Mutations in a minibinder against a chitin-binding type-4 domain-containing protein

The target was a chitin-binding type-4 domain-containing protein from Mortierellaceae.

Target sequence: MLPQHKKLMLRNRWSLVLASSLMVATFLHHVNAHVTMIYPLPRGHPANPNAEFLDHDCTNAPLYDGCAGGRKIFPCGNYPPDKQITQTFEAGQIVNVRFASSEFGLPGQPTPLPTSDQARHSGGLCEFSLSYDQGKTFGVFARYHKSCPDLLYEWPVKLPDNLPSCDNCIFAWSWTGAVGAVPEYYMSCADIKITGKVPQGGLPPEVASTSLRLANMPGYPYDYYPGDGFGNMKGTGPSPEELDANMRGATGGPDPNSPPLQRRRRSLDSKNRGVDRRDGRRAI

Starting binder sequence: MTQEEKRELFEFFFEKTKDVLPPEAMVDLYLIIKADLSDEEVRQRLIEHFKKHGVEDLIKYVEN

Modelled complex:
């Protein structure tokens, strides 16, 4: 609640904000160019009414980044599950995913974002995955390559038609960037419910067998994923081919234009996890 | 606005709206306040947001 004196402070803050603008300009010299999924509402985000832990500073940072002192580990950045789950989708529904990069004083962020800089690192590989087992495994059901993410687009991510219902599943976005000082891996997780046509069950086999492309984290290869070459500038959004493939649910295989993952070391102990014998505790 | 003032402003409106706004509107509320926009541009977008979502009573908190 804003008491009477706080209401006056808000009105006076428009005048005080001229002085505060000098502080914002000072912070422009320390910009971190990072991206988060912001819809569906992810774990740990201040905009999420159900977030158990609020991370005001580092939700957009890559996994294992210094911003959070290395706290953000695979999977889901080590954020706790939401207090309750209120985001509900139907099997086969299009989820219009949104991204943000707002904390670093870049002009025109993040809605509408400036046409010149989005912190998108020339895009790369975006994977959308589900977990029906509280983050122990993830099945990929949609991929966008080259131009994803782009914060000026809503990304129409179609959930598979044949999903069973779940009361507590994870909708995950992950991204292997195309450029940067070092290769980076991003992941944001939203706790959701799915209303399916089948009342119970695990992920369909074709989804469950489609593993995340794990990279750019301790124990994994460090490698850029080819992007669109626009740097942090506005990209093109999803190609018609990518839109069509994802809308039909016909995705899951590697992009034929990307270098192969070095899966031999990680698959010696397990088929799809990409980690060694320690995989059940993936730094969680 | 400073980053601290932006956080306080967001938390104020968040508490007033979290039980009535859908997730998409909470995303927009956050993005409007946190964006690196002029304070007048933030004010105008907040007014538009409150009108769009039927919470016009909140406009009084951002009026001059």
């Amino acid at each position: 609640m804003l008491p009477q004196h706080k209401k006056l402070m808000l009105r006076n803050r428009w005048s005080l904000v001229l002085a505060s603008s000098l502080m914002v300009a000072t912070f422009l010299h320390h910009v971190n160019a990072h991206v988060t999924m912001i819809y569906p509402l992810p774990r740990g985000h201040p905009a999420n009414p159900n977030a158990e832990f609020l991370d005001h500073d580092c939700t957009n940072a890559p996994l294992y980044d210094g911003c959070a002192g290395g706290r953000k580990i695979f999977p889901c950045g080590n954020y706790p599950p939401d207090k309750q789950i209120t985001q509900t989708f139907e099997a086969g529904q299009i989820v219009n995913v949104r991204f943000a990069s707002s904390e670093f004083g870049l002009p025109g962020q993040p809605t509408p974002l400036p046409t010149s800089d989005q912190a998108r690192h020339s895009g790369g590989l975006c994977e959308f995955s589900l977990s029906y087992d509280q983050g122990k495994t993830f099945g990929v059901f949609a991929r966008y390559h080259k131009s994803c993410p782009d914060l000026l687009y809503e990304w129409p991510v179609k959930l598979p038609d044949n999903l069973p219902s779940c009361d507590n599943c994870i909708f995950a976005w992950s991204w292997t960037g195309a450029v940067g000082a070092v290769p980076e891996y991003y992941m944001s997780c939203a706790d959701i419910k799915i209303t399916g046509k089948v009342p119970q069950g695990g992920l369909p086999p074709e989804v469950a067998s489609t593993s995340l492309r794990l990279a750019n984290m301790p124990g994994y290869p460090y490698d850029y994923y080819p992007g669109d070459g626009f740097g942090n500038m506005k990209g093109t959004g999803p190609s018609p081919e990518e839109l069509d493939a994802n809308m039909r649910g016909a995705t899951g295989g590697p992009d034929p234009n990307s270098p192969p993952l070095q899966r031999r070391r990680r698959s010696l102990d397990s088929k799809n996890r990409g980690v060694d014998r320690r995989d059940g505790r993936r730094a969680i | 606005m400073t980053q601290e003032e932006k956080r306080e402003l967001f938390e104020f409106f968040f508490e007033k709206t979290k039980d009535v706004l859908p997730p998409e509107a909470m995303v927009d509320l956050y993005l409007i306040i946190k964006a690196d926009l002029s304070d007048e541009e933030v004010r105008q977008r907040l007014i538009e947001h409150f009108k769009k979502h039927g919470v016009e009573d909140l406009i009084k908190y951002v009026e001059n």

All structures and binding outcomes here are predictions from modeled interfaces, not measurements.

The first trial put leucine in place of Tyr30, which lay in the binder's second helix against target Ile38, His45, Pro46 and Ala47. Versus the starting design, the variant was predicted to bind far worse, and it was dropped. It could not be placed reliably on the target. Leucine probably could not cover the patch that the broad aromatic ring had spanned.

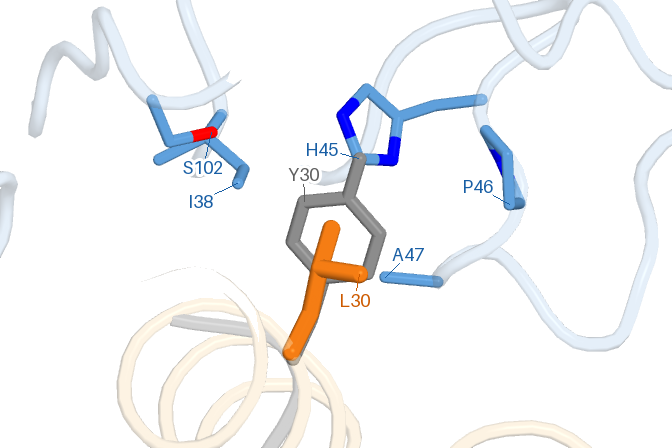
Leucine (orange) in place of binder Tyr30 (gray), overlaid on the earlier pose, with target Ile38, His45, Pro46 and Ala47 in blue. Throughout, dashed lines are the polar contacts of just the one model drawn; the discussion ignores those that don't recur across predictions.

Trial 2 put methionine in place of Leu9, a first-helix residue touching target Leu10. Had it gone ahead, the variant would have roughly matched the best design so far in predicted binding, but leucine stayed. Methionine found no consistent partner, the binder shifted, and its Arg43 left target Trp14. Neither lost contact appeared to matter much.

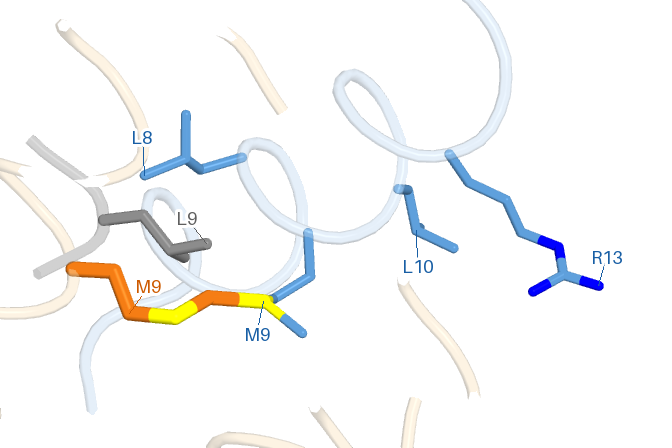
Methionine in place of binder Leu9, near target Leu8, Met9, Leu10 and Arg13.

Trial 3 placed isoleucine in place of Asp36, a binder loop residue that grazed target Gly105. The thing to know about this mutation is that it greatly weakened the predicted interaction, and it was rejected. No dependable binding mode emerged. So faint a contact did not explain the loss, though aspartate may have helped shape the binder's loop.

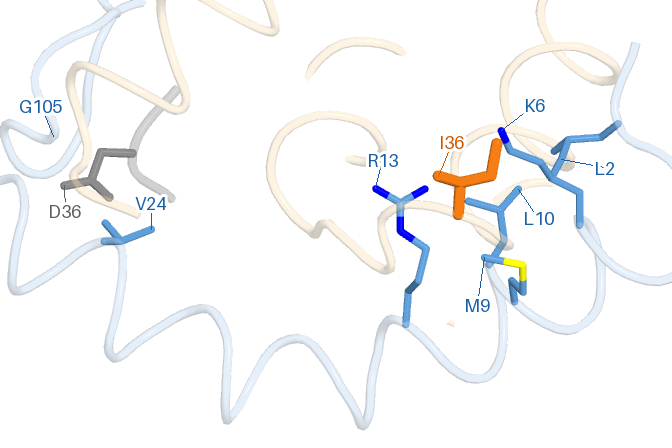
Isoleucine in place of binder Asp36, overlaid on the earlier pose, with target residues including Met9, Arg13 and Gly105.

Trial 4 tested glutamine in place of Val27, which rested in the second helix against target Ile38, Tyr39 and Leu41. It seemed to leave predicted affinity far lower, so valine stayed. The arrangement of the complex became uncertain. A longer, polar side chain was probably a poor fit for this hydrophobic patch.

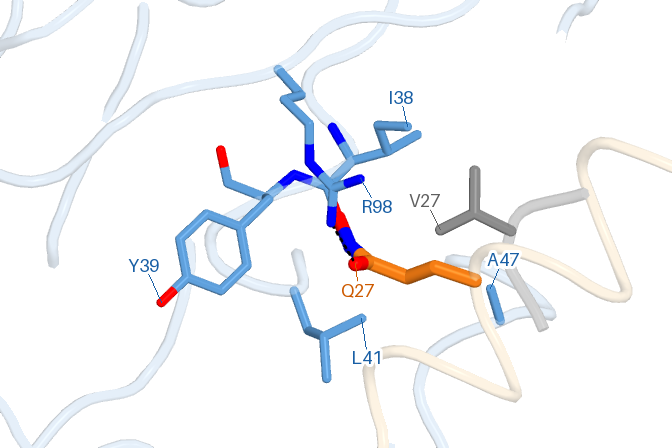
Glutamine in place of binder Val27, beside target Ile38, Tyr39 and Leu41.

Trial 5 put leucine in place of Pro23, which met target Tyr39 and Leu41 from early in the second helix. As a result, computed affinity decreased, and proline was retained. In a shifted pose, leucine kept target Leu41 but exchanged Tyr39 for Pro49, while binder Phe14 lost target Asn48. The compact proline ring likely sat better against the tyrosine.

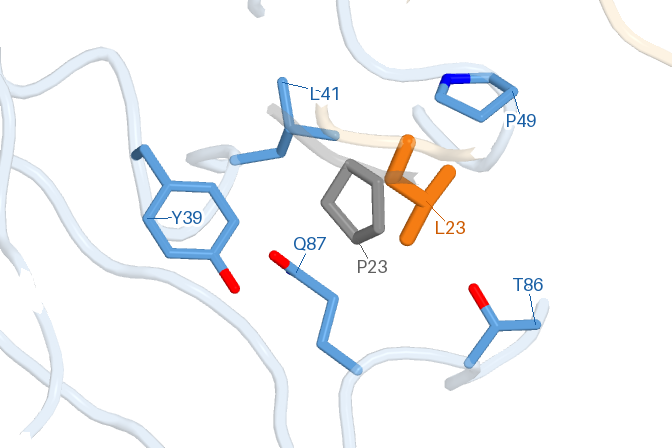
Leucine in place of binder Pro23, with target Tyr39, Leu41 and Pro49.

Trial 6 combined glutamine in place of Arg7 with tryptophan in place of Pro23. The first-helix arginine had touched target His56 and formed a salt bridge with Asp57, while the proline had met target Tyr39 and Leu41. In silico, affinity declined steeply relative to the best design so far, and neither mutation was kept. No credible pose remained. The lost charge, the added bulk or both could have been responsible.

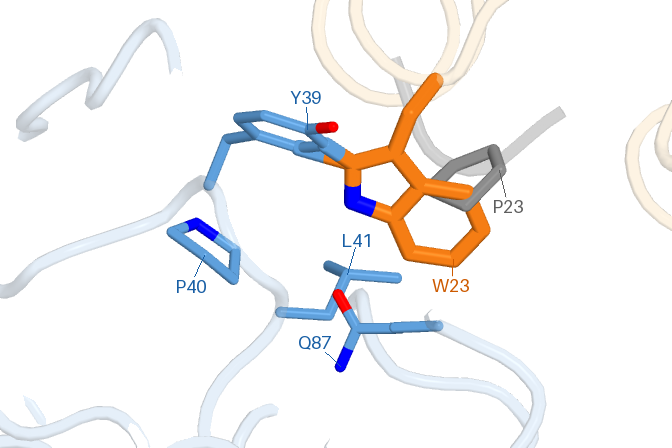
Tryptophan in place of binder Pro23, near target Tyr39, Pro40, Leu41 and Gln87.

Trial 7 paired threonine in place of Asp28 with proline in place of Tyr61. The aspartate had made a salt bridge from the second helix to target Arg98, and the fourth-helix tyrosine had no lasting target contact. Versus the best design so far, the pair was predicted to bind far worse and was discarded. The binder's position was unresolved. Threonine removed a charge and proline may have disrupted a helix, but the trial could not separate these effects.

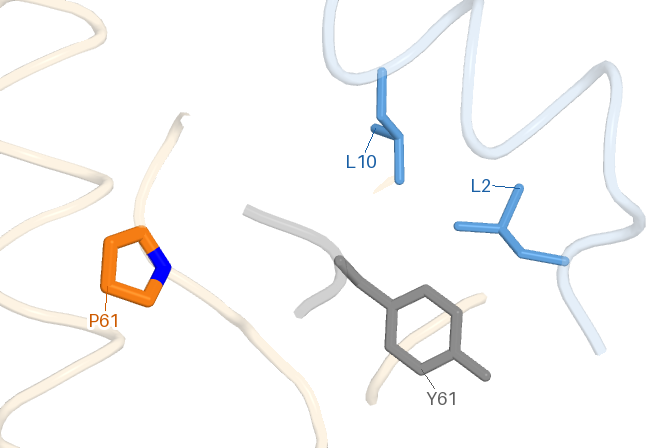
Proline in place of binder Tyr61, overlaid on the earlier pose, with target Leu2 and Leu10.

Trial 8 changed only the partner of target Arg98, with glutamine in place of Asp28. Had it gone ahead, predicted binding would have fallen far below that of the best design so far, so aspartate stayed. Again there was no trustworthy pose. Both neutral replacements had appeared in poor variants, and this one, tested alone, suggested that the salt bridge mattered.

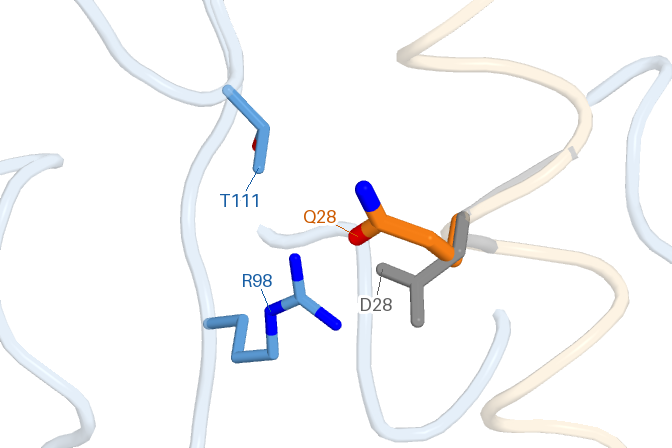
Glutamine in place of binder Asp28, overlaid on the earlier pose, with target Arg98 and Thr111.

Trial 9 put lysine in place of Arg43, which leaned on target Trp14 from the third helix. The main point was that the modeled interaction stayed about as strong, and arginine was kept. Lysine held no regular contact. The binder moved, bringing its Lys18 and Met26 onto target Pro49 and taking its Val62 off target Trp14. The tryptophan contacts were perhaps dispensable, or offset by the new ones.

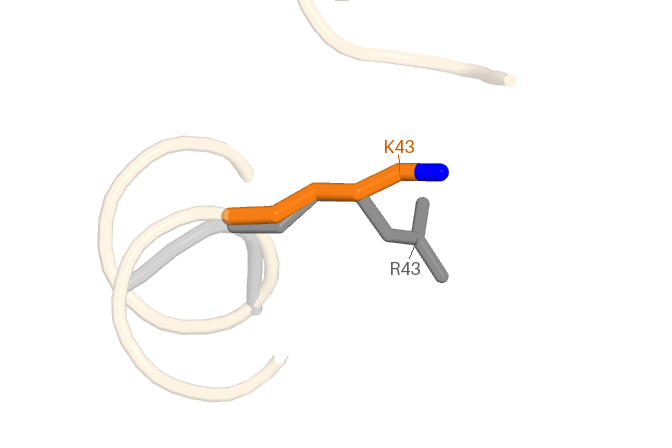
Lysine in place of binder Arg43, with the old binder overlaid on the new pose and no target residue close enough to draw.

Trial 10 tested isoleucine in place of Asp39, another third-helix residue against target Trp14. It appeared to leave predicted affinity higher, and this variant became the best design so far. Isoleucine had no persistent target contact, and in the altered pose binder Leu31 lost target Ile38 and binder Arg43 lost target Trp14. The contacts did not account for the gain.

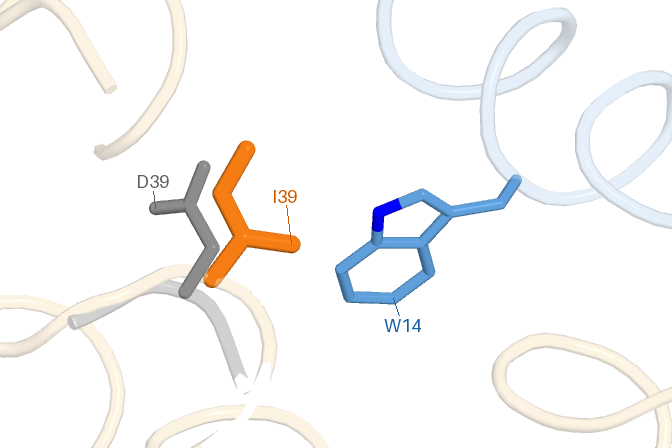
Isoleucine in place of binder Asp39, with target Trp14 and the old binder overlaid on the new pose.

Trial 11, built on the Ile39 design, put phenylalanine in place of Glu4, a first-helix residue with no settled target partner. With this mutation, computed affinity roughly held, and it was not adopted. The ring reached target Ser21, while binder Lys18, Met26 and Arg43 picked up target Pro49, Ala47 and Trp14, respectively. These extra contacts apparently brought little net benefit.

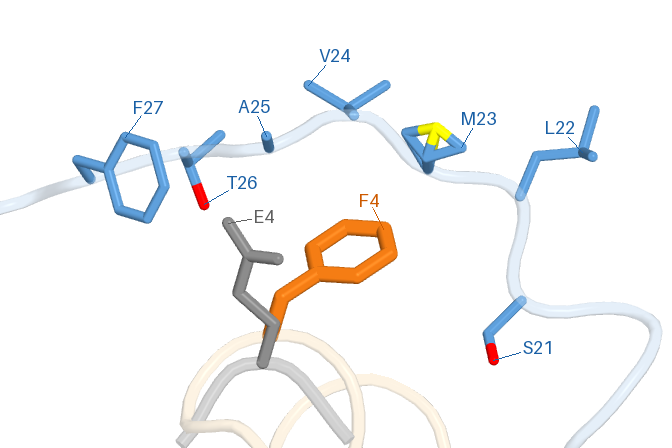
Phenylalanine in place of binder Glu4, beside the target stretch from Ser21 to Phe27.

Trial 12 combined aspartate in place of Glu11, in the first helix, with glutamate in place of Met26, in the second. The old residues had only brushed target His56 and Ala47, respectively. In silico, affinity fell far below that of the best design so far, and both mutations were dropped. The complex could not be modeled with confidence. A charge beside the nonpolar alanine may have been costly, but neither mutation was tested alone.

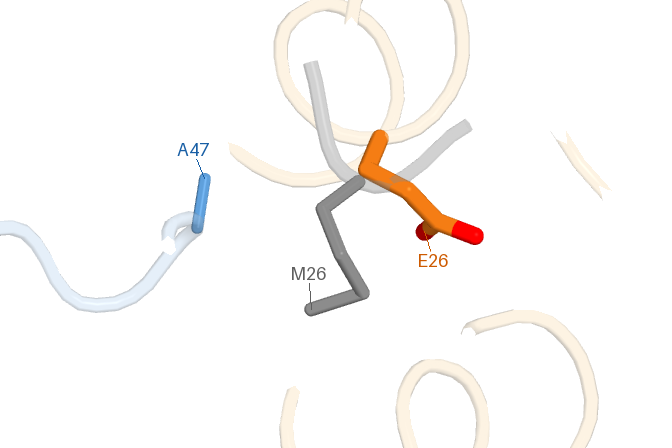
Glutamate in place of binder Met26, near target Ala47.

Trial 13 brought valine in place of Phe14 and tyrosine in place of His53. The first-helix phenylalanine had covered target Ala47, Asn48 and Pro49, while the third-helix histidine had no stable target contact. Versus the best design so far, the variant was predicted to bind better, and both mutations were carried forward. Valine only skimmed target Pro49, and tyrosine found no steady partner. As the binder shifted, its Lys18 and Met26 settled on target Pro49, and its Tyr30 took over target Pro46 from its Phe10. A smaller residue may have let this target loop seat differently, though the gain could not be assigned to either mutation.

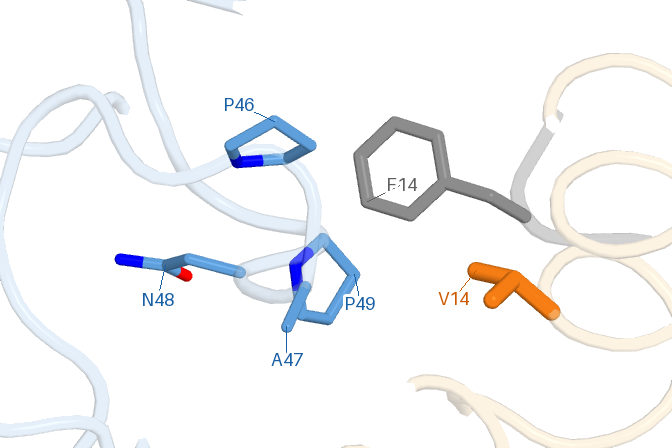
Valine in place of binder Phe14, with target Pro46, Ala47, Asn48 and Pro49.

Trial 14 put histidine in place of Phe10, a first-helix residue then resting on target Ala47. Once it went ahead, the best design so far was outperformed in predicted binding, and histidine was kept. It touched target Pro46 and Ala47 only lightly, and the pose moved again. A smaller, more polar ring may have suited this spot, although the contacts offered no clear reason.

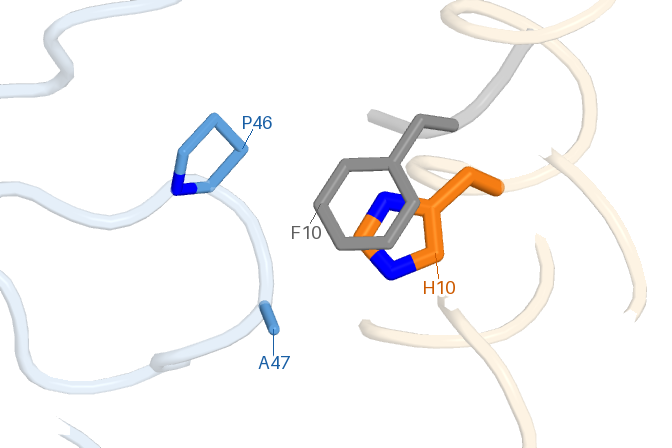
Histidine in place of binder Phe10, beside target Pro46 and Ala47.

Trial 15 tested isoleucine in place of Leu37, a binder loop residue in glancing contact with target Gln109. The thing to note was that predicted binding barely changed, so leucine remained. The binder shifted, and isoleucine made no sustained contact, suggesting that the original touch contributed little.

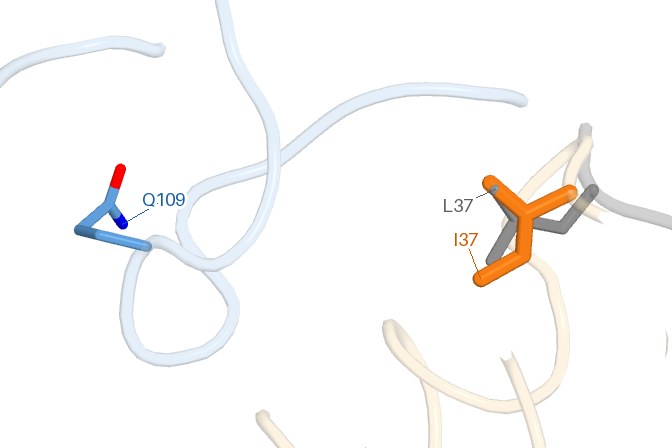
Isoleucine in place of binder Leu37, with target Gln109.

Trial 16 put proline in place of Leu31, which by then lay against target Ile38 and Leu106 from the second helix. As a result, predicted affinity dropped sharply, and the mutation was rejected. Proline met target Phe104 and Leu106 in a changed pose. Binder His10 pressed onto target Pro46 and Ala47, and binder Glu11 gained a hydrogen bond to target His56, but binder Glu24 lost its hydrogen bond to target Tyr39. Proline, lacking a backbone amide hydrogen, probably distorted the main binding helix.

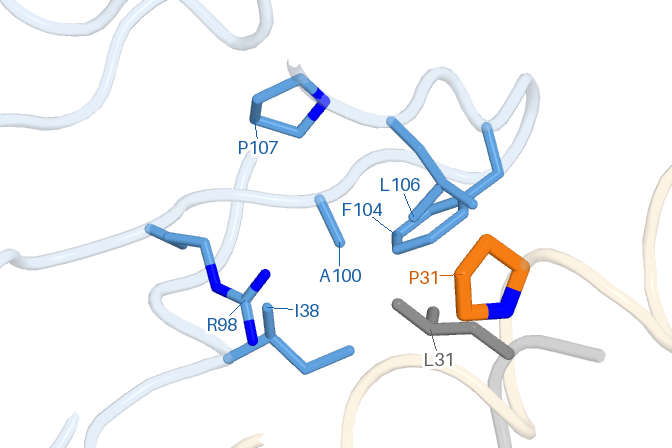
Proline in place of binder Leu31, with target residues including Ile38, Phe104 and Leu106.

The best design overall came from trial 14, with histidine in place of Phe10, valine in place of Phe14, isoleucine in place of Asp39 and tyrosine in place of His53. It was predicted to bind far better than the start, with a confidently modeled interface.

Final binder sequence: MTQEEKRELHEFFVEKTKDVLPPEAMVDLYLIIKADLSIEEVRQRLIEHFKKYGVEDLIKYVEN

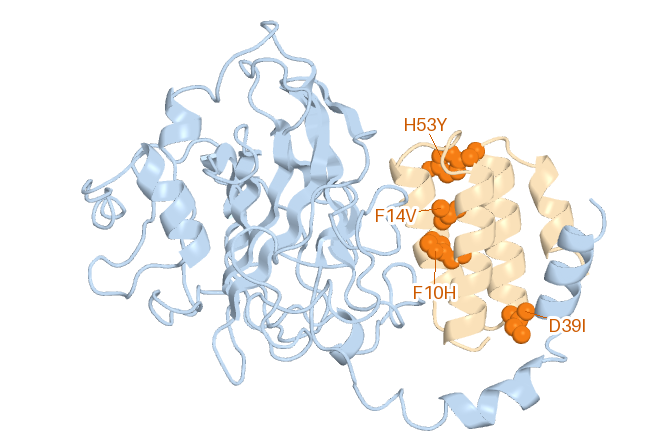
The whole final complex, with the target in pale blue, the binder in pale orange and side chains that differ from the start as orange spheres.

The predictions favored an interface carried by the binder's second helix. They preferred a compact proline at binder position 23 against target Tyr39 and Leu41, a small hydrophobic residue at 27 against target Ile38, Tyr39 and Leu41, an acid at 28 facing target Arg98, and an aromatic ring at 30 across target Ile38, His45, Pro46 and Ala47. A helix-friendly leucine at 31 met target Ile38 and Leu106. Binder Glu24 hydrogen-bonded to target Tyr39, though it was never varied.

Around that core, the predictions favored histidine at binder position 10, isoleucine at 39, and Val14 together with Tyr53, with binder Lys18 and Met26 lying on target Pro49. They argued against a long polar residue at binder position 27, a neutral one at 28, loss of the ring at 30, extra bulk at 23, proline at 31 and isoleucine in place of the loop's Asp36.